User: The target is a core-binding (CB) domain-containing protein from Hymenobacter.

Target sequence: MLHTAAFTTWMLNQGYPPKTPRAYLRDIERAVARTGVALEPISVANTNQLLHRIDNESLARTRKQISNDKSAVNCYHEFRTGLALPGYKRRGAQLAAAV

Starting antibody Fv, numbered sequentially along each chain: VH: QVQLLESGAVLARPGTSVKISCKASGFDDDLLNEHWVKQRPGQGLEWIGGNNVLYNLTMYDPKFQGRVTITADTSTSTVFMELSSLRSEDTAVYYCARIEDYALAYWGQGTLVTVSS VL: DIQMTQSPSSLSASVGDRVTITCKASQDIRLALSWYQQKPEKAPKSLIYYTSFLEDGVPSRFSGSGSGTDYTLTISSLQPEDFATYYCLQTRSSLLTFGGGTKVEIK

Co-folded model of the target and the binder:
Amino acid sequence: MLHTAAFTTWMLNQGYPPKTPRAYLRDIERAVARTGVALEPISVANTNQLLHRIDNESLARTRKQISNDKSAVNCYHEFRTGLALPGYKRRGAQLAAAV
Amino acid sequence: QVQLLESGAVLARPGTSVKISCKASGFDDDLLNEHWVKQRPGQGLEWIGGNNVLYNLTMYDPKFQGRVTITADTSTSTVFMELSSLRSEDTAVYYCARIEDYALAYWGQGTLVTVSS
Amino acid sequence: DIQMTQSPSSLSASVGDRVTITCKASQDIRLALSWYQQKPEKAPKSLIYYTSFLEDGVPSRFSGSGSGTDYTLTISSLQPEDFATYYCLQTRSSLLTFGGGTKVEIK
Repeated sequence: MLHTAAFTTWMLNQGYPPKTPRAYLRDIERAVARTGVALEPISVANTNQLLHRIDNESLARTRKQISNDKSAVNCYHEFRTGLALPGYKRRGAQLAAAV
Repeated sequence: QVQLLESGAVLARPGTSVKISCKASGFDDDLLNEHWVKQRPGQGLEWIGGNNVLYNLTMYDPKFQGRVTITADTSTSTVFMELSSLRSEDTAVYYCARIEDYALAYWGQGTLVTVSS
Repeated sequence: DIQMTQSPSSLSASVGDRVTITCKASQDIRLALSWYQQKPEKAPKSLIYYTSFLEDGVPSRFSGSGSGTDYTLTISSLQPEDFATYYCLQTRSSLLTFGGGTKVEIK
């Protein structure tokens, strides 16, 4: 189960626009359903597997759709673990320190 | 199912070093976001430092800077804390704990270090 | 460096009482505050994360609230198993800071 309420609260406090948490959660849920790759329990391995599957959909989906899905997945991983994956750049206006 | 298992109690002399371990098991990843917490007998919790494996960064409370070293072995899912130049005030229980959801969600059972003068 | 001031340092209460424990941060910690329960000779247990979200298995009589610098843990009806020491922790900064603790004792 995604940690939806806590993730939403965290994102708003990172300076994301009010509608973005709902959009990210929807993108994650759809990506999990579409690929069959679970994001929970959270791990670097599970997150990377889902991201890899999203990248492999390039013939069926636009670059923007893929980028949005990857941003949502990476953002959720950062909330859950306290650490952004290497190469991920946060889009929120006020960045929290890594813990 | 998930567990943080710490190494056994240590009796040490002043001026020596101790290295204690924290093995993570039942987690699905090699991500070790583990932190060390000190508690002297009858006292509160005190953060020592944390090991950020993905960033290869380790942050320490300034009070411990220079005497503490936190390392990890991702092949065995184990984090270590080494404390040097031991003093009597280092007698404490040392906990490892793992971050989830911006909180220390999982805790080891604690390792008692006794420094006899 | 963010200092956490927790109060009271101890309190005596009876079963059924409403208990409130506070933590004040030296600067805005933007909801990055968690609460822990510790019983004698045991490791701390996470109760509440990110101000107000209960960990799995934590009874609904526990609640957390706050914003900015001021945060509270409330136990709506104290039970015998709730006699313990409680700590807050800020995770806004990479240098984590616990509050000083609140010992809740039976009256």

Advisor: Every structure and binding outcome here is a prediction, with no experimental measurement behind it.

User: What does VH Leu31Thr do?

Advisor: Predicted affinity is much lower. VH Leu31, in CDR-H1, makes no lasting contact with the target, so lost contacts cannot explain this, and the variant cannot be placed reliably. The leucine may help shape its loop. The starting design remains the parent, the best design so far.

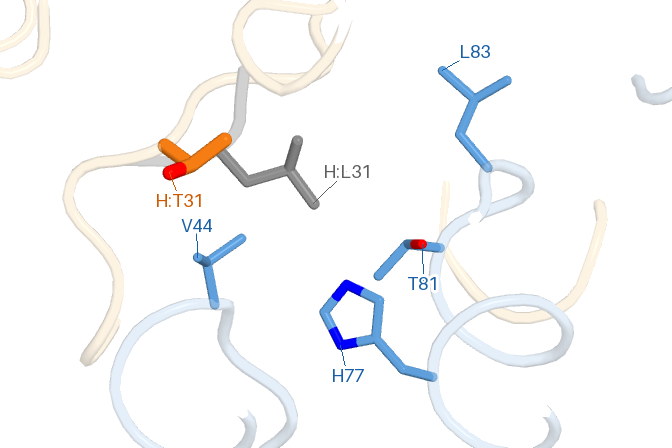
VH Leu31Thr, with the old side chain in gray, the new one in orange, and target Val44, His77, Thr81 and Leu83 in blue. Here and below, any dashes link polar atoms that lie close in one sampled model; the description keeps to bonds found in a majority of the models.

User: And VL Ser94Asn, in CDR-L3?

Advisor: Computed binding goes down sharply. The serine hydrogen-bonds to the backbone of target Ala98, whereas the variant has no dependable binding mode. Asparagine can also form hydrogen bonds, but may be too large here.

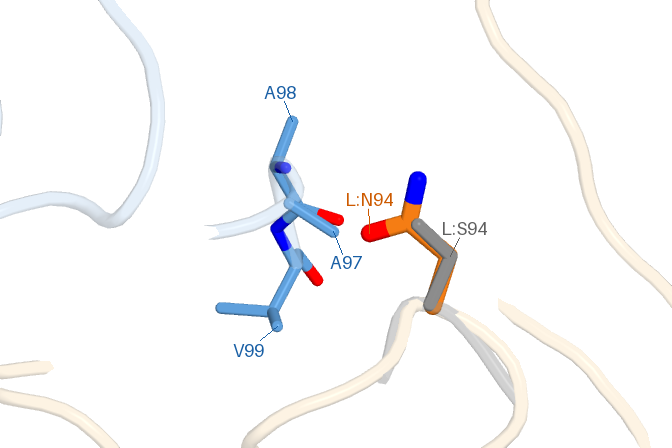
VL Ser94Asn overlaid on the parent's pose, with target Ala97, Ala98 and Val99.

User: What about VH Asn52Ser/VL Tyr49Trp/VL Leu96Trp?

Advisor: The combination is predicted to be strongly deleterious. In the parent, VH Asn52 rests against target Leu83, framework residue VL Tyr49 against target Ala6, and VL Leu96 against target Val99. The variant's position is uncertain. Two bulky tryptophans could crowd the interface, but no single substitution can be blamed.

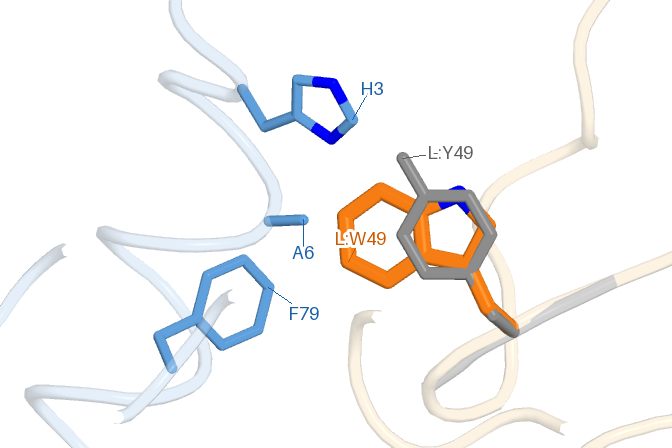
VL Tyr49Trp overlaid on the parent's pose, with target His3, Ala6 and Phe79.

User: How does VL Leu31Tyr/Tyr50Ile/Ser94Thr fare?

Advisor: It brings a large predicted loss. VL Leu31 normally touches target Asn13, VL Tyr50 lies against target Thr9 and Trp10, and VL Ser94 bonds to target Ala98. All three light-chain loops change at once, and no trustworthy complex emerges to separate their effects.

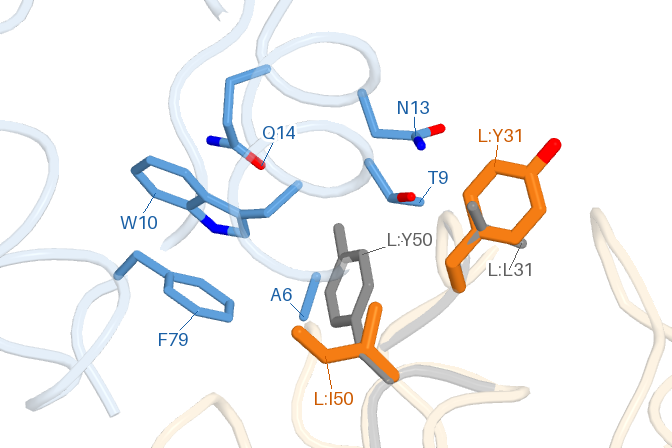
VL Tyr50Ile and Leu31Tyr overlaid on the parent's pose, with target Thr9, Trp10, Asn13 and Gln14 among the residues drawn.

User: What happens with VL Tyr50Ile alone?

Advisor: The modelled interface deteriorates severely, so this substitution could by itself account for the previous result. The tyrosine, in CDR-L2, covers Thr9 and Trp10 on a target helix, while the isoleucine variant finds no clear placement. A short, branched side chain probably cannot replace a flat ring and its hydroxyl.

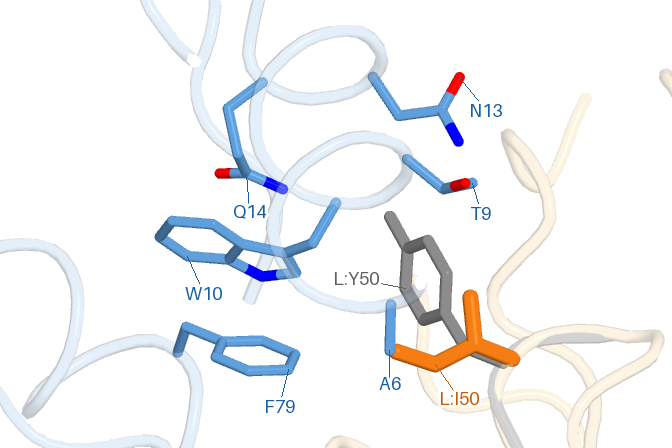
VL Tyr50Ile, with nearby target residues including Thr9, Trp10 and Asn13.

User: And VL Leu96Thr?

Advisor: Predicted affinity falls a long way. This CDR-L3 leucine makes a hydrophobic contact with Val99, the target's C-terminal residue, and with threonine the binding geometry is unresolved. The smaller, more polar side chain may fill the space poorly. The parent is still the starting design.

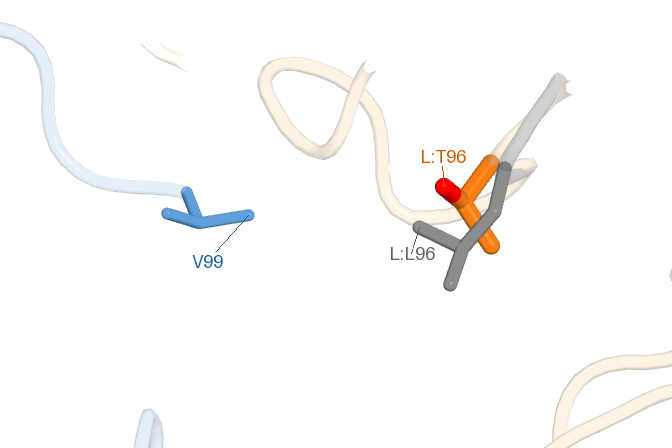
VL Leu96Thr beside target Val99.

User: What does VH Asp28Thr do?

Advisor: It is predicted to be beneficial and is carried forward. The aspartate, in CDR-H1, only grazes target Pro41, Ser43 and Asn46, whereas threonine settles against Ser43. Nearby, VH Asp29 gains packing and a hydrogen bond to the backbone at target Val44, and VH Leu32 reaches target Leu83. Removing one of three consecutive negative charges may let the loop sit closer.

Some contacts disappear: VH Tyr102 leaves target Gly82, and the bonds from VH His35 to target Val99 and VL Ser94 to target Ala98 are lost. Those two bonds therefore seem dispensable.

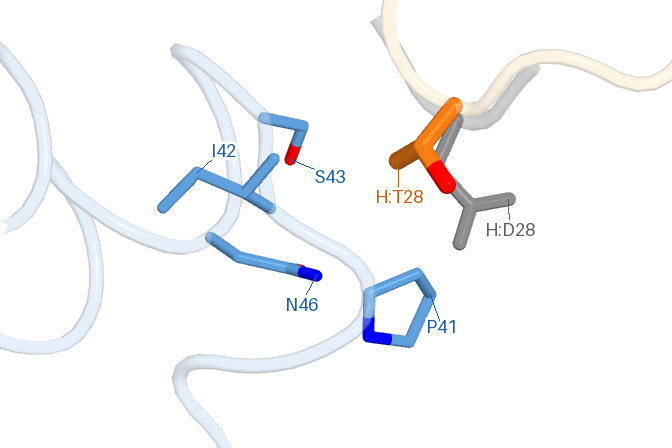
VH Asp28Thr, with target Pro41, Ile42, Ser43 and Asn46.

User: How about VL Tyr50Asp?

Advisor: Computed binding drops steeply. In the new parent, the tyrosine hydrogen-bonds to target Asn13 as well as covering Thr9 and Trp10. The aspartate variant cannot be positioned with confidence. It offers no ring and would probably put a charge against a largely nonpolar patch.

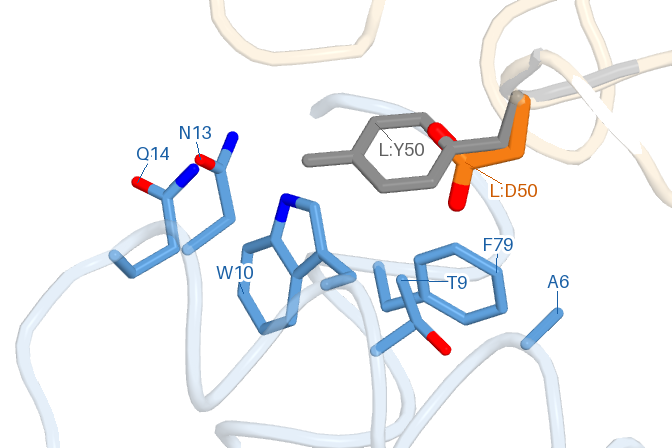
VL Tyr50Asp overlaid on the parent's pose, with target residues including Thr9, Trp10 and Asn13.

User: And VL Tyr50Phe?

Advisor: This too is a large predicted loss, with no reliable complex. Phenylalanine keeps the ring that lies on target Thr9 and Trp10, but lacks the hydroxyl that can bond to Asn13. A ring alone is apparently insufficient, so tyrosine stays.

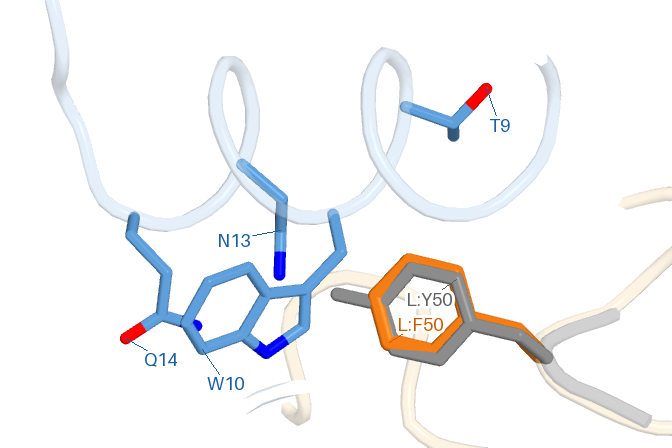
VL Tyr50Phe, with target Thr9, Trp10, Asn13 and Gln14.

User: What comes of VH Asp101Ser, in CDR-H3?

Advisor: The modelled interface improves, and this variant becomes the parent. The aspartate forms a salt bridge with target Arg80 and a hydrogen bond with target His3. Serine gives up both, but hydrogen-bonds to Arg80, and keeps the packing on target Phe79 and the backbone-to-backbone bond with Arg80. VL Tyr49 now bonds to His3, and VL Thr91 touches target Val99.

VH Glu100 already pairs with Arg80, so a second carboxylate may cost more to strip of water than it returns.

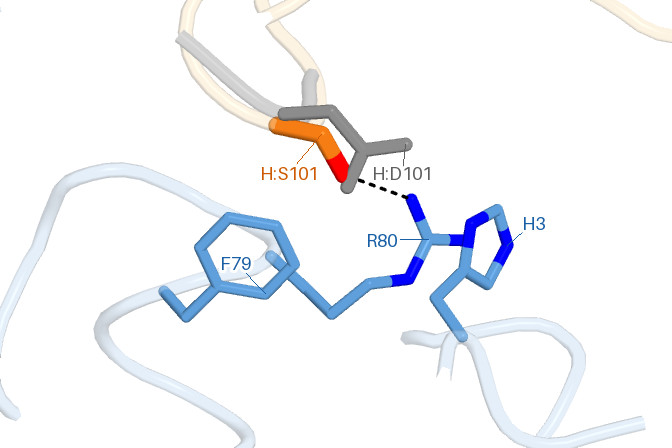
VH Asp101Ser, with target His3, Phe79 and Arg80.

User: What about VH Leu54Trp?

Advisor: Predicted affinity is lower, so leucine is retained. In CDR-H2, it nestles against Leu83, Leu85 and Pro86 of a target loop. Tryptophan trades all three for target Val44. Both side chains are hydrophobic, but the rigid indole seems to match the loop's shape less well.

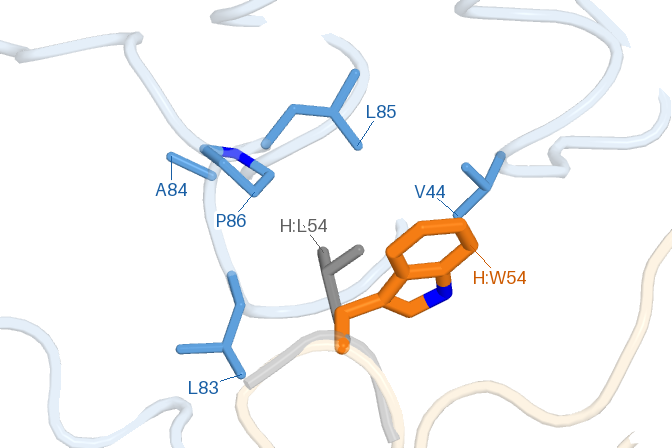
VH Leu54Trp, with target Val44, Leu83, Ala84, Leu85 and Pro86.

User: And VL Thr51Ser?

Advisor: The substitution is predicted to be neutral. Neither side chain at this CDR-L2 position contacts the target consistently. VL Leu31 loses its touch on target Asn13 at no evident cost, and the parent keeps threonine.

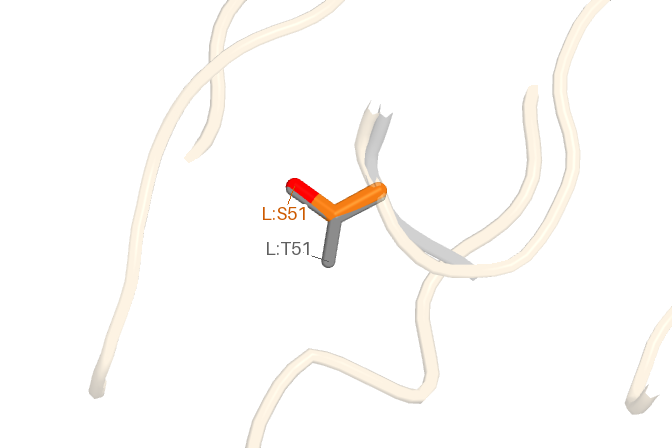
VL Thr51Ser, with no target residue close enough to be drawn.

User: How does VH Ser101Tyr fare?

Advisor: Computed binding goes down drastically. Serine fits against target Phe79 and bonds to Arg80, while the tyrosine variant yields no convincing arrangement. Since both aspartate and serine are accommodated, a large ring probably lacks room and may disturb the backbone pairing.

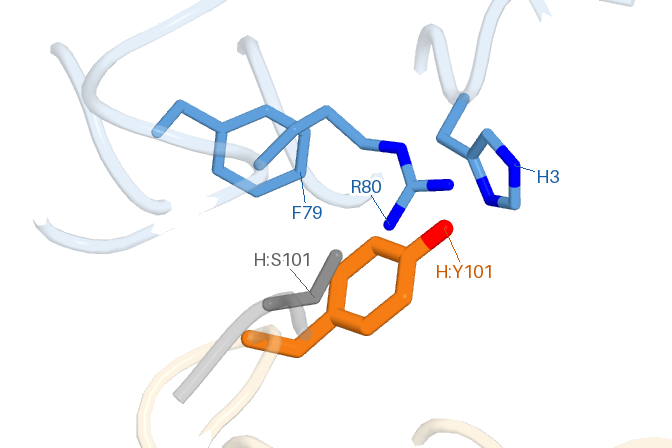
VH Ser101Tyr, with target His3, Phe79 and Arg80.

User: What does VH Tyr102Thr/VL Tyr50Lys/VL Ser94Thr do?

Advisor: The set is predicted to be highly deleterious. VH Tyr102 hydrogen-bonds to target Trp10 and lies against Trp10, Phe79 and Val99. VL Tyr50 also meets Trp10, along with target Thr9 and Asn13, while VL Ser94 has no persistent contact in this parent. The variant's binding mode is undetermined. Removing both rings around Trp10 is a plausible cause, but other replacements of VL Tyr50 are damaging on their own, so the share of VH Tyr102 is unknown.

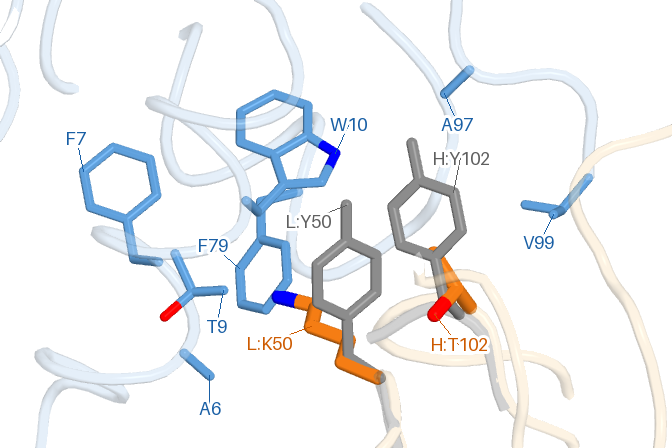
VL Tyr50Lys and VH Tyr102Thr overlaid on the parent's pose, with target residues including Thr9, Trp10, Phe79 and Val99.

User: And VH Thr28Gln/Leu32Ile/Asn52Leu?

Advisor: Together they give a predicted gain and are kept. VH Gln28 preserves the contact with target Ser43 and, being longer than threonine, also packs against and hydrogen-bonds to target Asn46. VH Ile32 still touches target Thr81, but exchanges Leu83 for Ser43 and Val44. VH Leu52 meets target Leu83 as asparagine does, now with a nonpolar side chain that should suit it better. VH Asp30 gains contact with target Ser43, and VL Thr91 loses target Val99. Which substitution contributes most is unresolved.

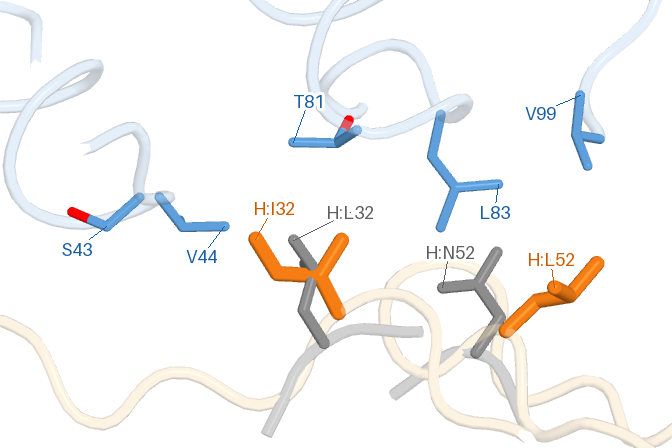
VH Leu32Ile and Asn52Leu, with target residues including Ser43, Val44, Thr81 and Leu83.

User: Which design is best overall?

Advisor: The one carrying VH Asp28Gln/Leu32Ile/Asn52Leu/Asp101Ser, with VL unchanged. Its predicted affinity is much higher than the starting design's, and its interface is modelled with confidence.

Final sequence: VH: QVQLLESGAVLARPGTSVKISCKASGFQDDLINEHWVKQRPGQGLEWIGGNLVLYNLTMYDPKFQGRVTITADTSTSTVFMELSSLRSEDTAVYYCARIESYALAYWGQGTLVTVSS VL: DIQMTQSPSSLSASVGDRVTITCKASQDIRLALSWYQQKPEKAPKSLIYYTSFLEDGVPSRFSGSGSGTDYTLTISSLQPEDFATYYCLQTRSSLLTFGGGTKVEIK

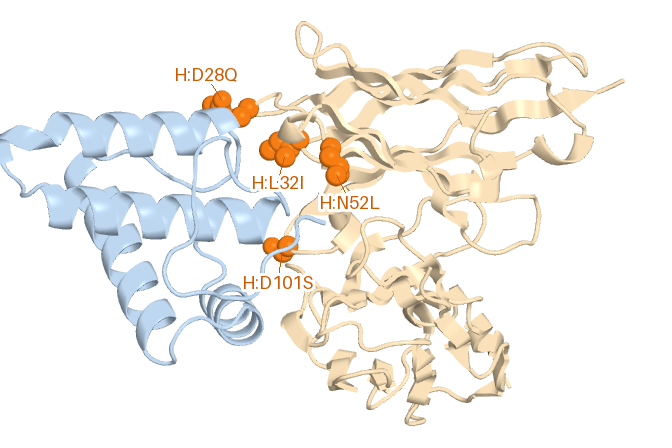
The final complex, with the target in pale blue, the binder in pale orange, and side chains that differ from the start as orange spheres.

User: What does this target want from a binder?

Advisor: On the target's N-terminal helix, the predictions favor aromatic residues. VL Tyr50 covers Thr9 and Trp10 and bonds to Asn13, and no tested replacement is tolerated. VL Tyr49, VL Phe53 and VH Tyr102 complete this face, though none is tested alone.

At target Phe79 and Arg80, they favor a small, neutral, polar residue at VH 101, beside the salt bridge from VH Glu100. Around target Ser43 to Asn46, they favor an uncharged polar residue at VH 28, accompanied in the best design by VH Ile32 and by hydrogen bonds from VH Asp30 to the target backbone. Target Leu83 appears suited to medium-sized aliphatic side chains at VH 52 and 54, while VH Asn33 and VH Tyr55 bond to the backbone of target Thr81 and Ala84.

The predictions argue against large rings at VH 54 and 101, asparagine at VL 94, and threonine in place of VH Leu31 or VL Leu96, even though those last three positions make no steady target contact in the final model.